Side-chain swaps in a nanobody against a DUF4265 domain-containing protein

An arginine stood out on a loop of the target, a DUF4265 domain-containing protein, lending a positive charge to a site otherwise rich in hydrophobic strand residues and acidic side chains.

Target sequence: MTALQVIELFAGTSPDGEPVVERLQVRVNEDDSCQLVRSPAFIKGIASGDTIKVNTEKQEFELVKRSGNLAIRVFCRGDSAAVSDRLTPQLEKLGGELDLESPRLLVYSIHVSCGFATIEKILDSVCDGANSVWYYGNVYDPQDGQTPLNWWQDILKPE

Starting nanobody (VHH) sequence: QVQLQESGGGLVQPGGSLRLSCAASGFTFGYPGDSWVRQAPGEGREWVSSIYIGRGKIYYADSVKGRFTIARDNVKNTLYLLMDSLKSDDTAVYYCARLVPDIDTGGLYYWGQGTQVTVSS

Predicted starting complex, target first:
């Protein structure tokens, strides 16, 4: 039985030039690898259930194993609760989970086997670009934000 | 520090065209995309268009669809709004805006100073 712990990972630099650190709950395995309990709000490239190795001195990580979850971030101009009321039930019906709710940001996890088209149809039906917008946290290359990582291709192969 | 500087505004006759630019500096991690917002005299701010990173999804307000084009040059870190078939109703100060992730709130909007567009004969 693994205990929950909190780790801190470097997420980037704020507008003021200060380092931003994101606190994440993990389960620590016997080999000191960590399994994420929830998808990060700001750290890119990983999602709930992923296994990582953490360098606590540098506040960096190395991905070890993907869970197959997509990390979805929803930014809201107004109250995120109004968006969550419309979106959360629909994603939960597909086995998705709301990992974070803050005034202007919602974070969801949902397994890629639900299908990009299905997931995106739900998100696009709620997020209109004017009052809210969504994007993936772990689908595109963190450096360019545009090149697909394609890790789901191996997970989605038929047996 | 994040700074957004709009340019390209001016006086133009109905049916004319303008290209607005927004140069961005002092960038931060994890922002989802950029927007254009306008404010006509005596009015509240009206969202015009957005372009989002990743999927590259582009959205337009109904009032500008088919006439305005948003684009982004990632090399120059510059946002554009190409405005064609301008009408007097398009007269406004145009702002670029960027949603920047914030630990406490989830996000904060950063705005430029604005550039005036005036459409009159």
């Amino acid at each position: 039985m693994t205990a929950l712990q909190v780790i801190e990972l470097f997420a980037g630099t704020s507008p003021d030039g200060e380092p931003v650190v994101e606190r994440l709950q993990v389960r620590v395995n016997e080999d000191d690898s960590c399994q994420l309990v929830r998808s990060p709000a700001f750290i890119k490239g990983i999602a709930s259930g992923d296994t990582i190795k953490v360098n606590t001195e540098k506040q960096e990580f190395e991905l070890v194993k993907r869970s197959g979850n997509l990390a979805i971030r929803v930014f809201c101009r107004g109250d995120s609760a109004a968006v969550s009321d419309r979106l959360t039930p629909q994603l939960e019906k597909l086995g998705g989970e709301l990992d974070l709710e803050s005034p202007r940001l919602l974070v969801y996890s949902i397994h890629v086997s639900c299908g990009f088209a299905t997931i995106e149809k739900i998100l696009d039906s709620v997020c209109d670009g004017a009052n809210s917008v969504w994007y993936y946290g772990n689908v595109y290359d963190p450096q360019d934000g545009q090149t697909p990582l394609n890790w789901w291709q191996d997970i989605l192969k038929p047996e | 520090q994040v700074q957004l500087q709009e340019s390209g505004g001016g006086l133009v006759q109905p049916g004319g065209s303008l290209r607005l630019s927004c140069a961005a500096s002092g960038f931060t991690f994890g922002y989802p995309g950029d927007s254009w917002v306008r404010q006509a005299p005596g009015e509240g701010r009206e969202w015009v268009s957005s372009i989002y990173i990743g999927r590259g999804k582009i959205y337009y307000a109904d009032s500008v669809k088919g006439r305005f084009t948003i684009a982004r040059d990632n090399v120059k870190n510059t946002l554009y709004l190409l405005m064609d078939s301008l009408k007097s109703d398009d007269t406004a100060v145009y702002y670029c805006a960027r949603l920047v992730p914030d630990i406490d709130t989830g996000g904060l909007y950063y705005w430029g100073q604005g550039t005036q567009v005036t459409v009159s004969s």

All structures here were computer models, and effects on binding were predicted from them rather than measured. Numbering runs sequentially along each chain, not by an antibody scheme. Each variant was built on and compared with the current lead, initially the starting nanobody.

The first swap, G30W, replaced a CDR1 glycine that only grazed the target's Lys44 and Tyr135. Checked in silico, it looked like a wash and was set aside. Tryptophan packed against both residues, but that extra contact apparently offered little.

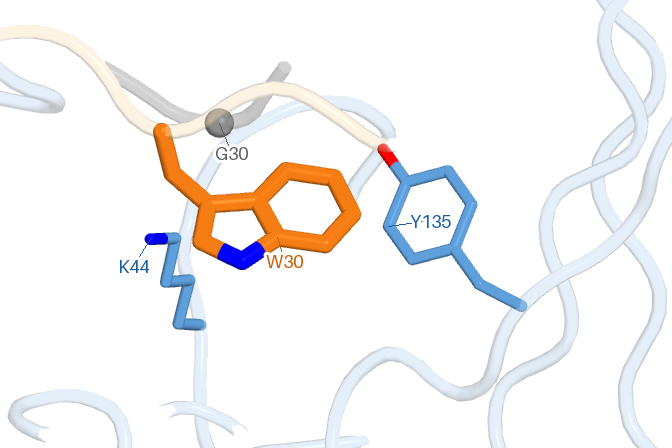
G30W beside target Lys44 and Tyr135, with the old residue gray, the new one orange and the target's residues blue. Here and below, any dashes link polar atoms that lie close in one sampled model; the discussion ignores those that don't recur across predictions.

Y52T/G106I changed a CDR2 tyrosine resting on target Val133 and a CDR3 glycine skimming target Phe42, Phe75, Ser102 and Leu105. With these swaps, affinity was predicted to stay put, and the lead stood. Isoleucine packed against target Leu105, while threonine scarcely reached Val133 and binder Thr105 lost its backbone hydrogen bond to target Arg104. Gains and losses may have cancelled.

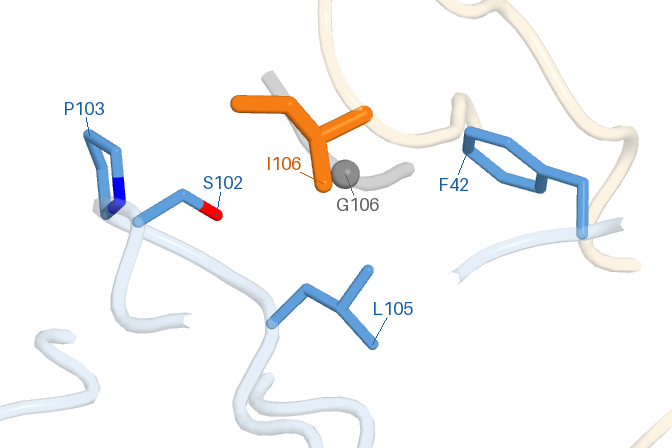
G106I with target Phe42, Ser102, Pro103 and Leu105.

G30Y/Y109D revisited the binder's loosely touching Gly30 and replaced a CDR3 tyrosine that packed against and hydrogen-bonded to target Arg77. The variant gained predicted affinity and became the current lead. Tyr30 lay against target Lys44 and Tyr135, and Asp109 formed a salt bridge with Arg77. Charge pairing plausibly helped, though the two swaps were not separated.

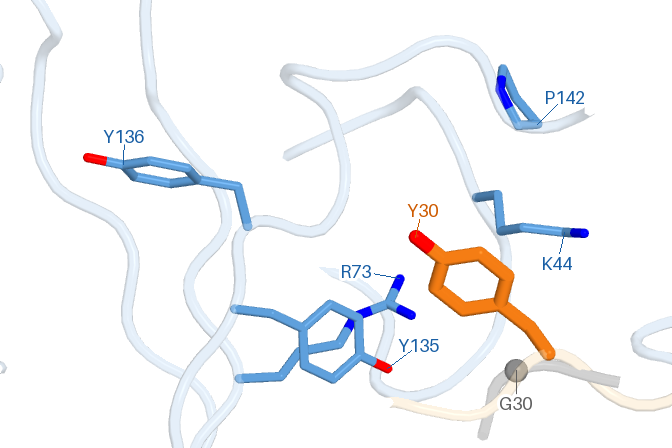
G30Y with target Lys44, Arg73 and Tyr135.

Y52F removed the hydroxyl from a tyrosine that now touched target Gly129 and Val133 and hydrogen-bonded to the Gly129 backbone. The computed result was about even, and the swap was dropped. Phenylalanine still rested on Val133, suggesting that the hydrogen bond was dispensable.

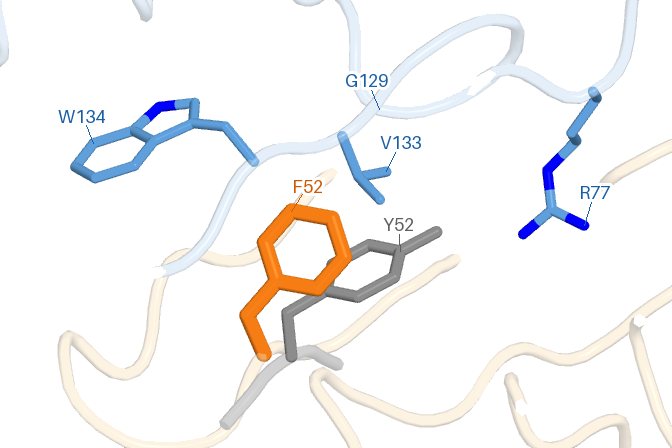
Y52F with target Gly129, Val133 and Trp134.

P32V/Y52N altered that same tyrosine and a CDR1 proline seated on target Phe75 and Tyr135. Affinity was expected to decrease, so the lead stayed. Val32 had no stable contact, Asn52 hydrogen-bonded to the backbone of target Trp134, and the nanobody shifted, pulling its Phe29 off target Gly12 and Val20. Lost hydrophobic packing probably outweighed the new contacts.

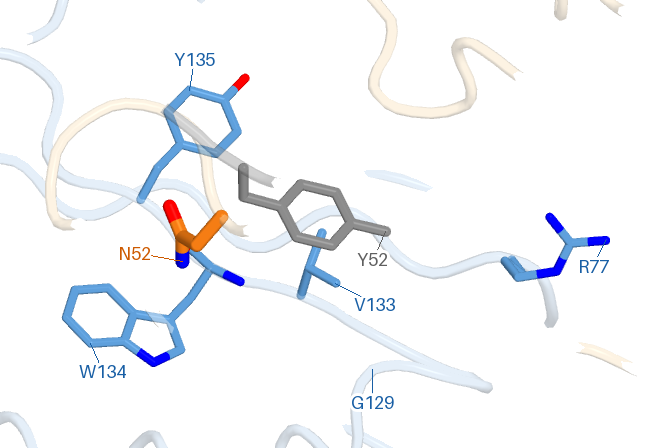
Y52N with target Gly129, Val133, Trp134 and Tyr135.

G107D/D109Y replaced a CDR3 glycine brushing target Phe75 and Arg104, along with the aspartate paired with target Arg77. The variant lost much of its predicted affinity and was discarded. No reliable binding arrangement emerged, so contacts could not explain the fall, although giving up the salt bridge may have contributed.

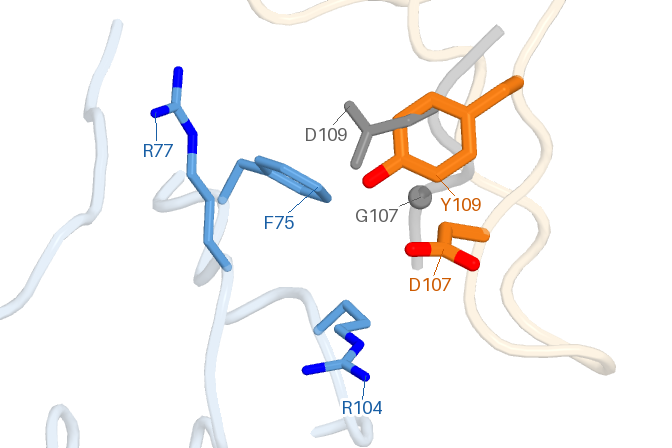
G107D/D109Y with target Phe75, Arg77 and Arg104.

P32V/G54S exchanged the proline on target Phe75 and Tyr135 and a CDR2 glycine whose backbone hydrogen-bonded to that of target Gly145. In silico, this looked like a large upgrade, and it became the current lead. Both new side chains packed against Tyr135, while the Gly145 bond and several CDR1 contacts disappeared. These changes did not readily explain so large a gain.

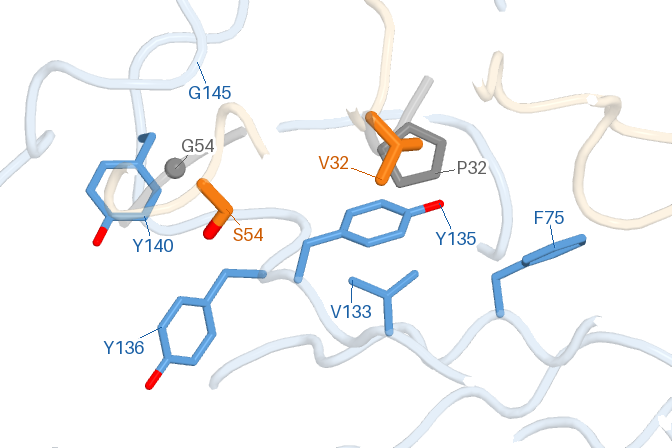
P32V/G54S with target Phe75, Tyr135 and Gly145.

Y52L returned to the tyrosine contacting target Gly129 and Val133. With this swap, affinity was predicted to increase, and leucine joined the lead. It kept the Val133 packing, while binder Trp47 and Ser50 engaged Gly129 and binder Arg55 gained a salt bridge to target Glu120. A smaller but still hydrophobic side chain may have let its neighbors settle closer.

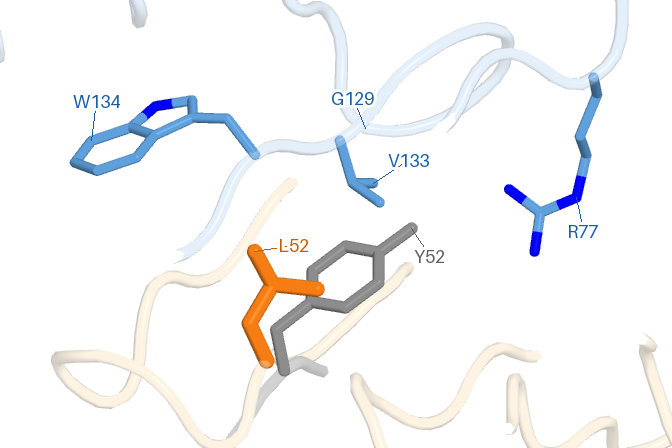
Y52L with target Gly129, Val133 and Trp134.

Y30G/T105S removed a ring lying against target Lys44, Tyr135 and Gly145, and trimmed a CDR3 threonine that by then only grazed target Phe75 and Arg104. The variant lost modelled affinity and was not kept. Gly30 held no steady contact, Ser105 remained marginal, and binder Arg55 lost its salt bridge to target Asp124. Either swap could have loosened the interface.

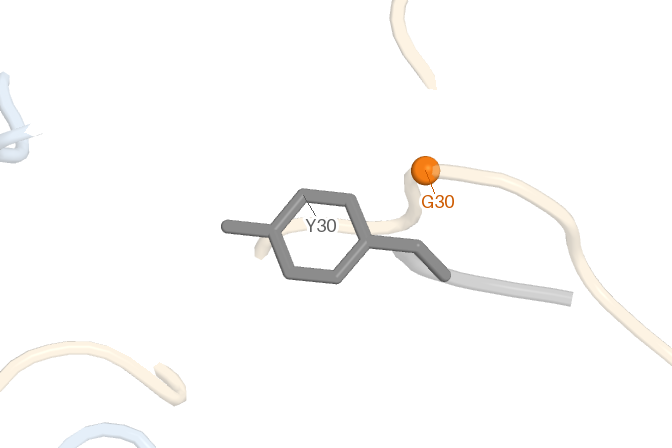
Y30G, with the previous binder laid onto the new pose.

I103E/G106R put charges into CDR3, where isoleucine packed against target Val20 and Phe42 and glycine skimmed target Phe42, Phe75 and Leu105. Computationally it looked like a severe downgrade, and the lead held. Glu103 retained only Phe42, and Arg106 hardly reached target Arg104. Charged groups probably suited this oily patch poorly.

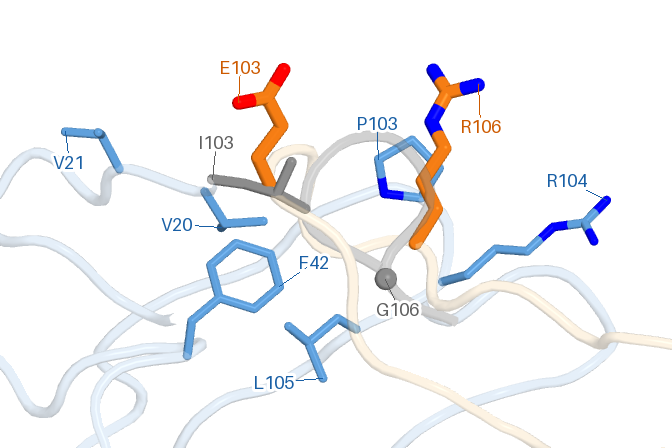
I103E/G106R with target Val20, Phe42, Arg104 and Leu105.

S54F/T105I enlarged the serine on target Tyr135 and replaced the threonine near target Phe75 and Arg104. Affinity was expected to fall sharply, and neither swap was retained. Phe54 touched target Tyr135 and Gly145, and Ile105 made a backbone hydrogen bond with Arg104. However, binder Ile53, Arg55 and Asn74 lost their respective contacts with target Gly145, Glu120 and Gln146, perhaps through crowding.

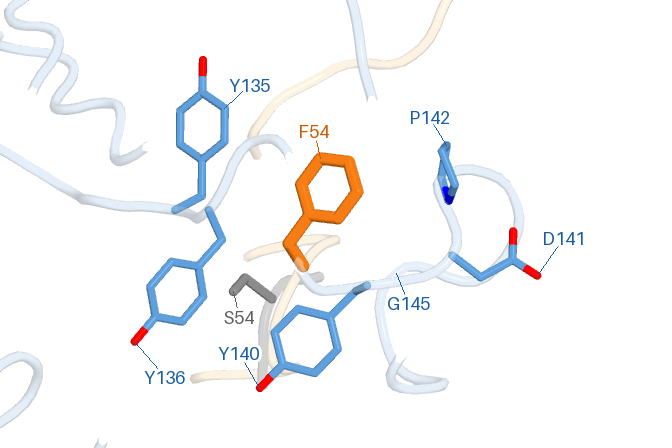
S54F with target Tyr135, Tyr140 and Gly145.

I103A shortened the isoleucine spanning target Val20 and Phe42. The variant suffered a large loss of predicted affinity and was rejected. Alanine reached Phe42 but not Val20, and binder Asn74 lost its hydrogen bond to target Gln146. Since no charge was introduced, this position seemed to need hydrophobic bulk.

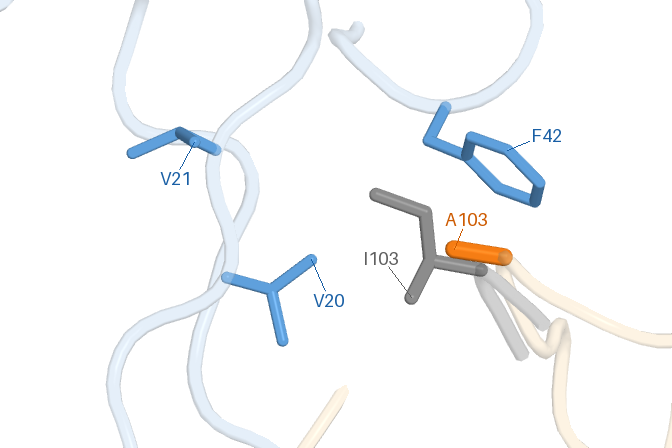
I103A with target Val20, Val21 and Phe42.

S54G restored glycine in place of the serine resting on target Tyr135. Checked in silico, it looked like an upgrade and became the current lead. The backbone hydrogen bond to target Gly145 returned, possibly because glycine allowed a closer approach. This also pointed to Val32 as the source of the earlier P32V/G54S gain.

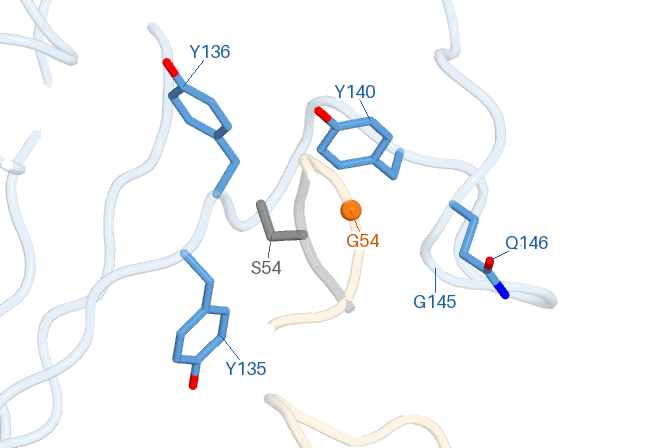
S54G with target Tyr135, Tyr140 and Gly145.

G54T gave a branched side chain to that hydrogen-bonded glycine. Affinity was predicted to decrease, so glycine stayed. Threonine packed against target Tyr140 and Gly145 but lacked the backbone bond, and binder Ile53 and Arg55 let go of Gly145 and target Glu120, respectively. Like serine and phenylalanine, it apparently obstructed the backbone pairing.

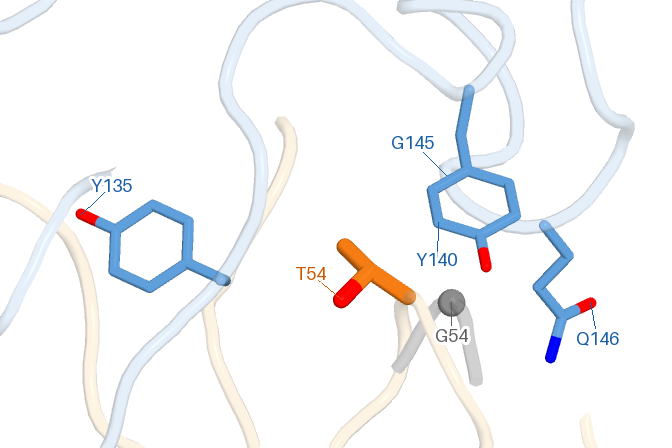
G54T with target Tyr135, Tyr140, Gly145 and Gln146.

Y30G, now alone, removed a tyrosine that in this lead packed only against target Lys44. The variant kept its predicted affinity, leaving the lead unchanged. Glycine merely brushed Lys44. As with G30W, a ring seemed to matter little here, which indirectly favored Asp109 as the useful half of G30Y/Y109D.

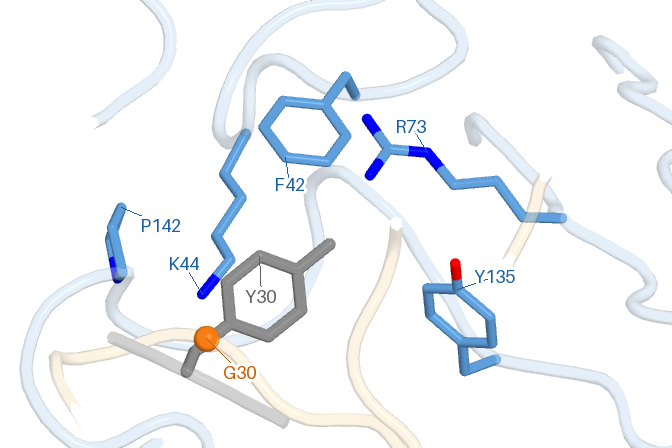
Y30G with target Lys44, Arg73 and Tyr135.

R55L/G106F changed the lightly touching CDR3 glycine and a CDR2 arginine that formed salt bridges with target Glu120 and Asp124, lay against target Trp134 and hydrogen-bonded through its backbone to target Tyr140. Affinity was expected to drop steeply, and the pair was discarded. Leu55 touched only Tyr140, while Phe106 packed against target Phe42, Ser102, Arg104 and Leu105. That packing probably could not replace the lost charge pairs, though the phenylalanine might have carried its own cost.

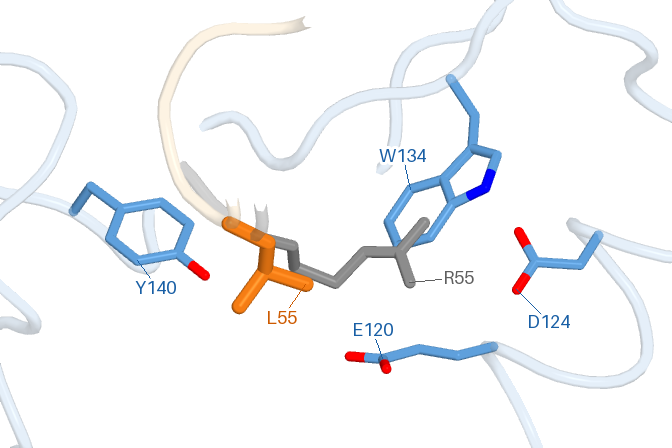
R55L with target Glu120, Asp124, Trp134 and Tyr140.

L99K replaced a CDR3 leucine seated on target Phe75. The variant lost a great deal of predicted affinity and was not adopted. It could not be placed reliably on the target. One plausible reason was that lysine brought positive charge onto a hydrophobic surface near target Arg77.

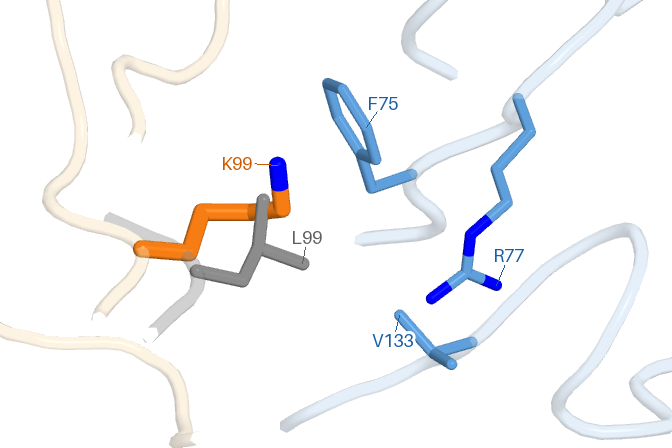
L99K with target Phe75, Arg77 and Val133.

The best design overall carried G30Y/P32V/Y52L/Y109D. It was predicted to bind far better than the start, with a confidently modelled interface.

Final sequence: QVQLQESGGGLVQPGGSLRLSCAASGFTFYYVGDSWVRQAPGEGREWVSSILIGRGKIYYADSVKGRFTIARDNVKNTLYLLMDSLKSDDTAVYYCARLVPDIDTGGLDYWGQGTQVTVSS

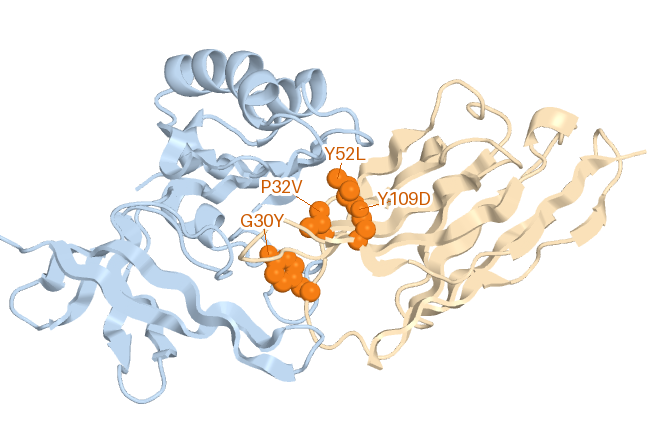
The whole final complex, with the target pale blue, the binder pale orange and side chains that differ from the start as orange spheres.

For this target, the predictions favored medium-sized aliphatic side chains on the hydrophobic surfaces: binder Leu99 on target Phe75, Ile103 on Val20 and Phe42, Leu52 on Val133, and Val32 on Tyr135. They also favored complementary charges, with binder Asp109 facing target Arg77, and binder Arg55 reaching the target's helical Glu120 and Asp124. Binder position 54 did best as glycine, its backbone paired with target Gly145, while position 30 was fairly permissive. The changes to avoid were a side chain at 54, lysine at 99 and alanine at 103, along with, on the less direct evidence of paired swaps, new charges at 103, 106 or 107 and the removal of Arg55 or Asp109.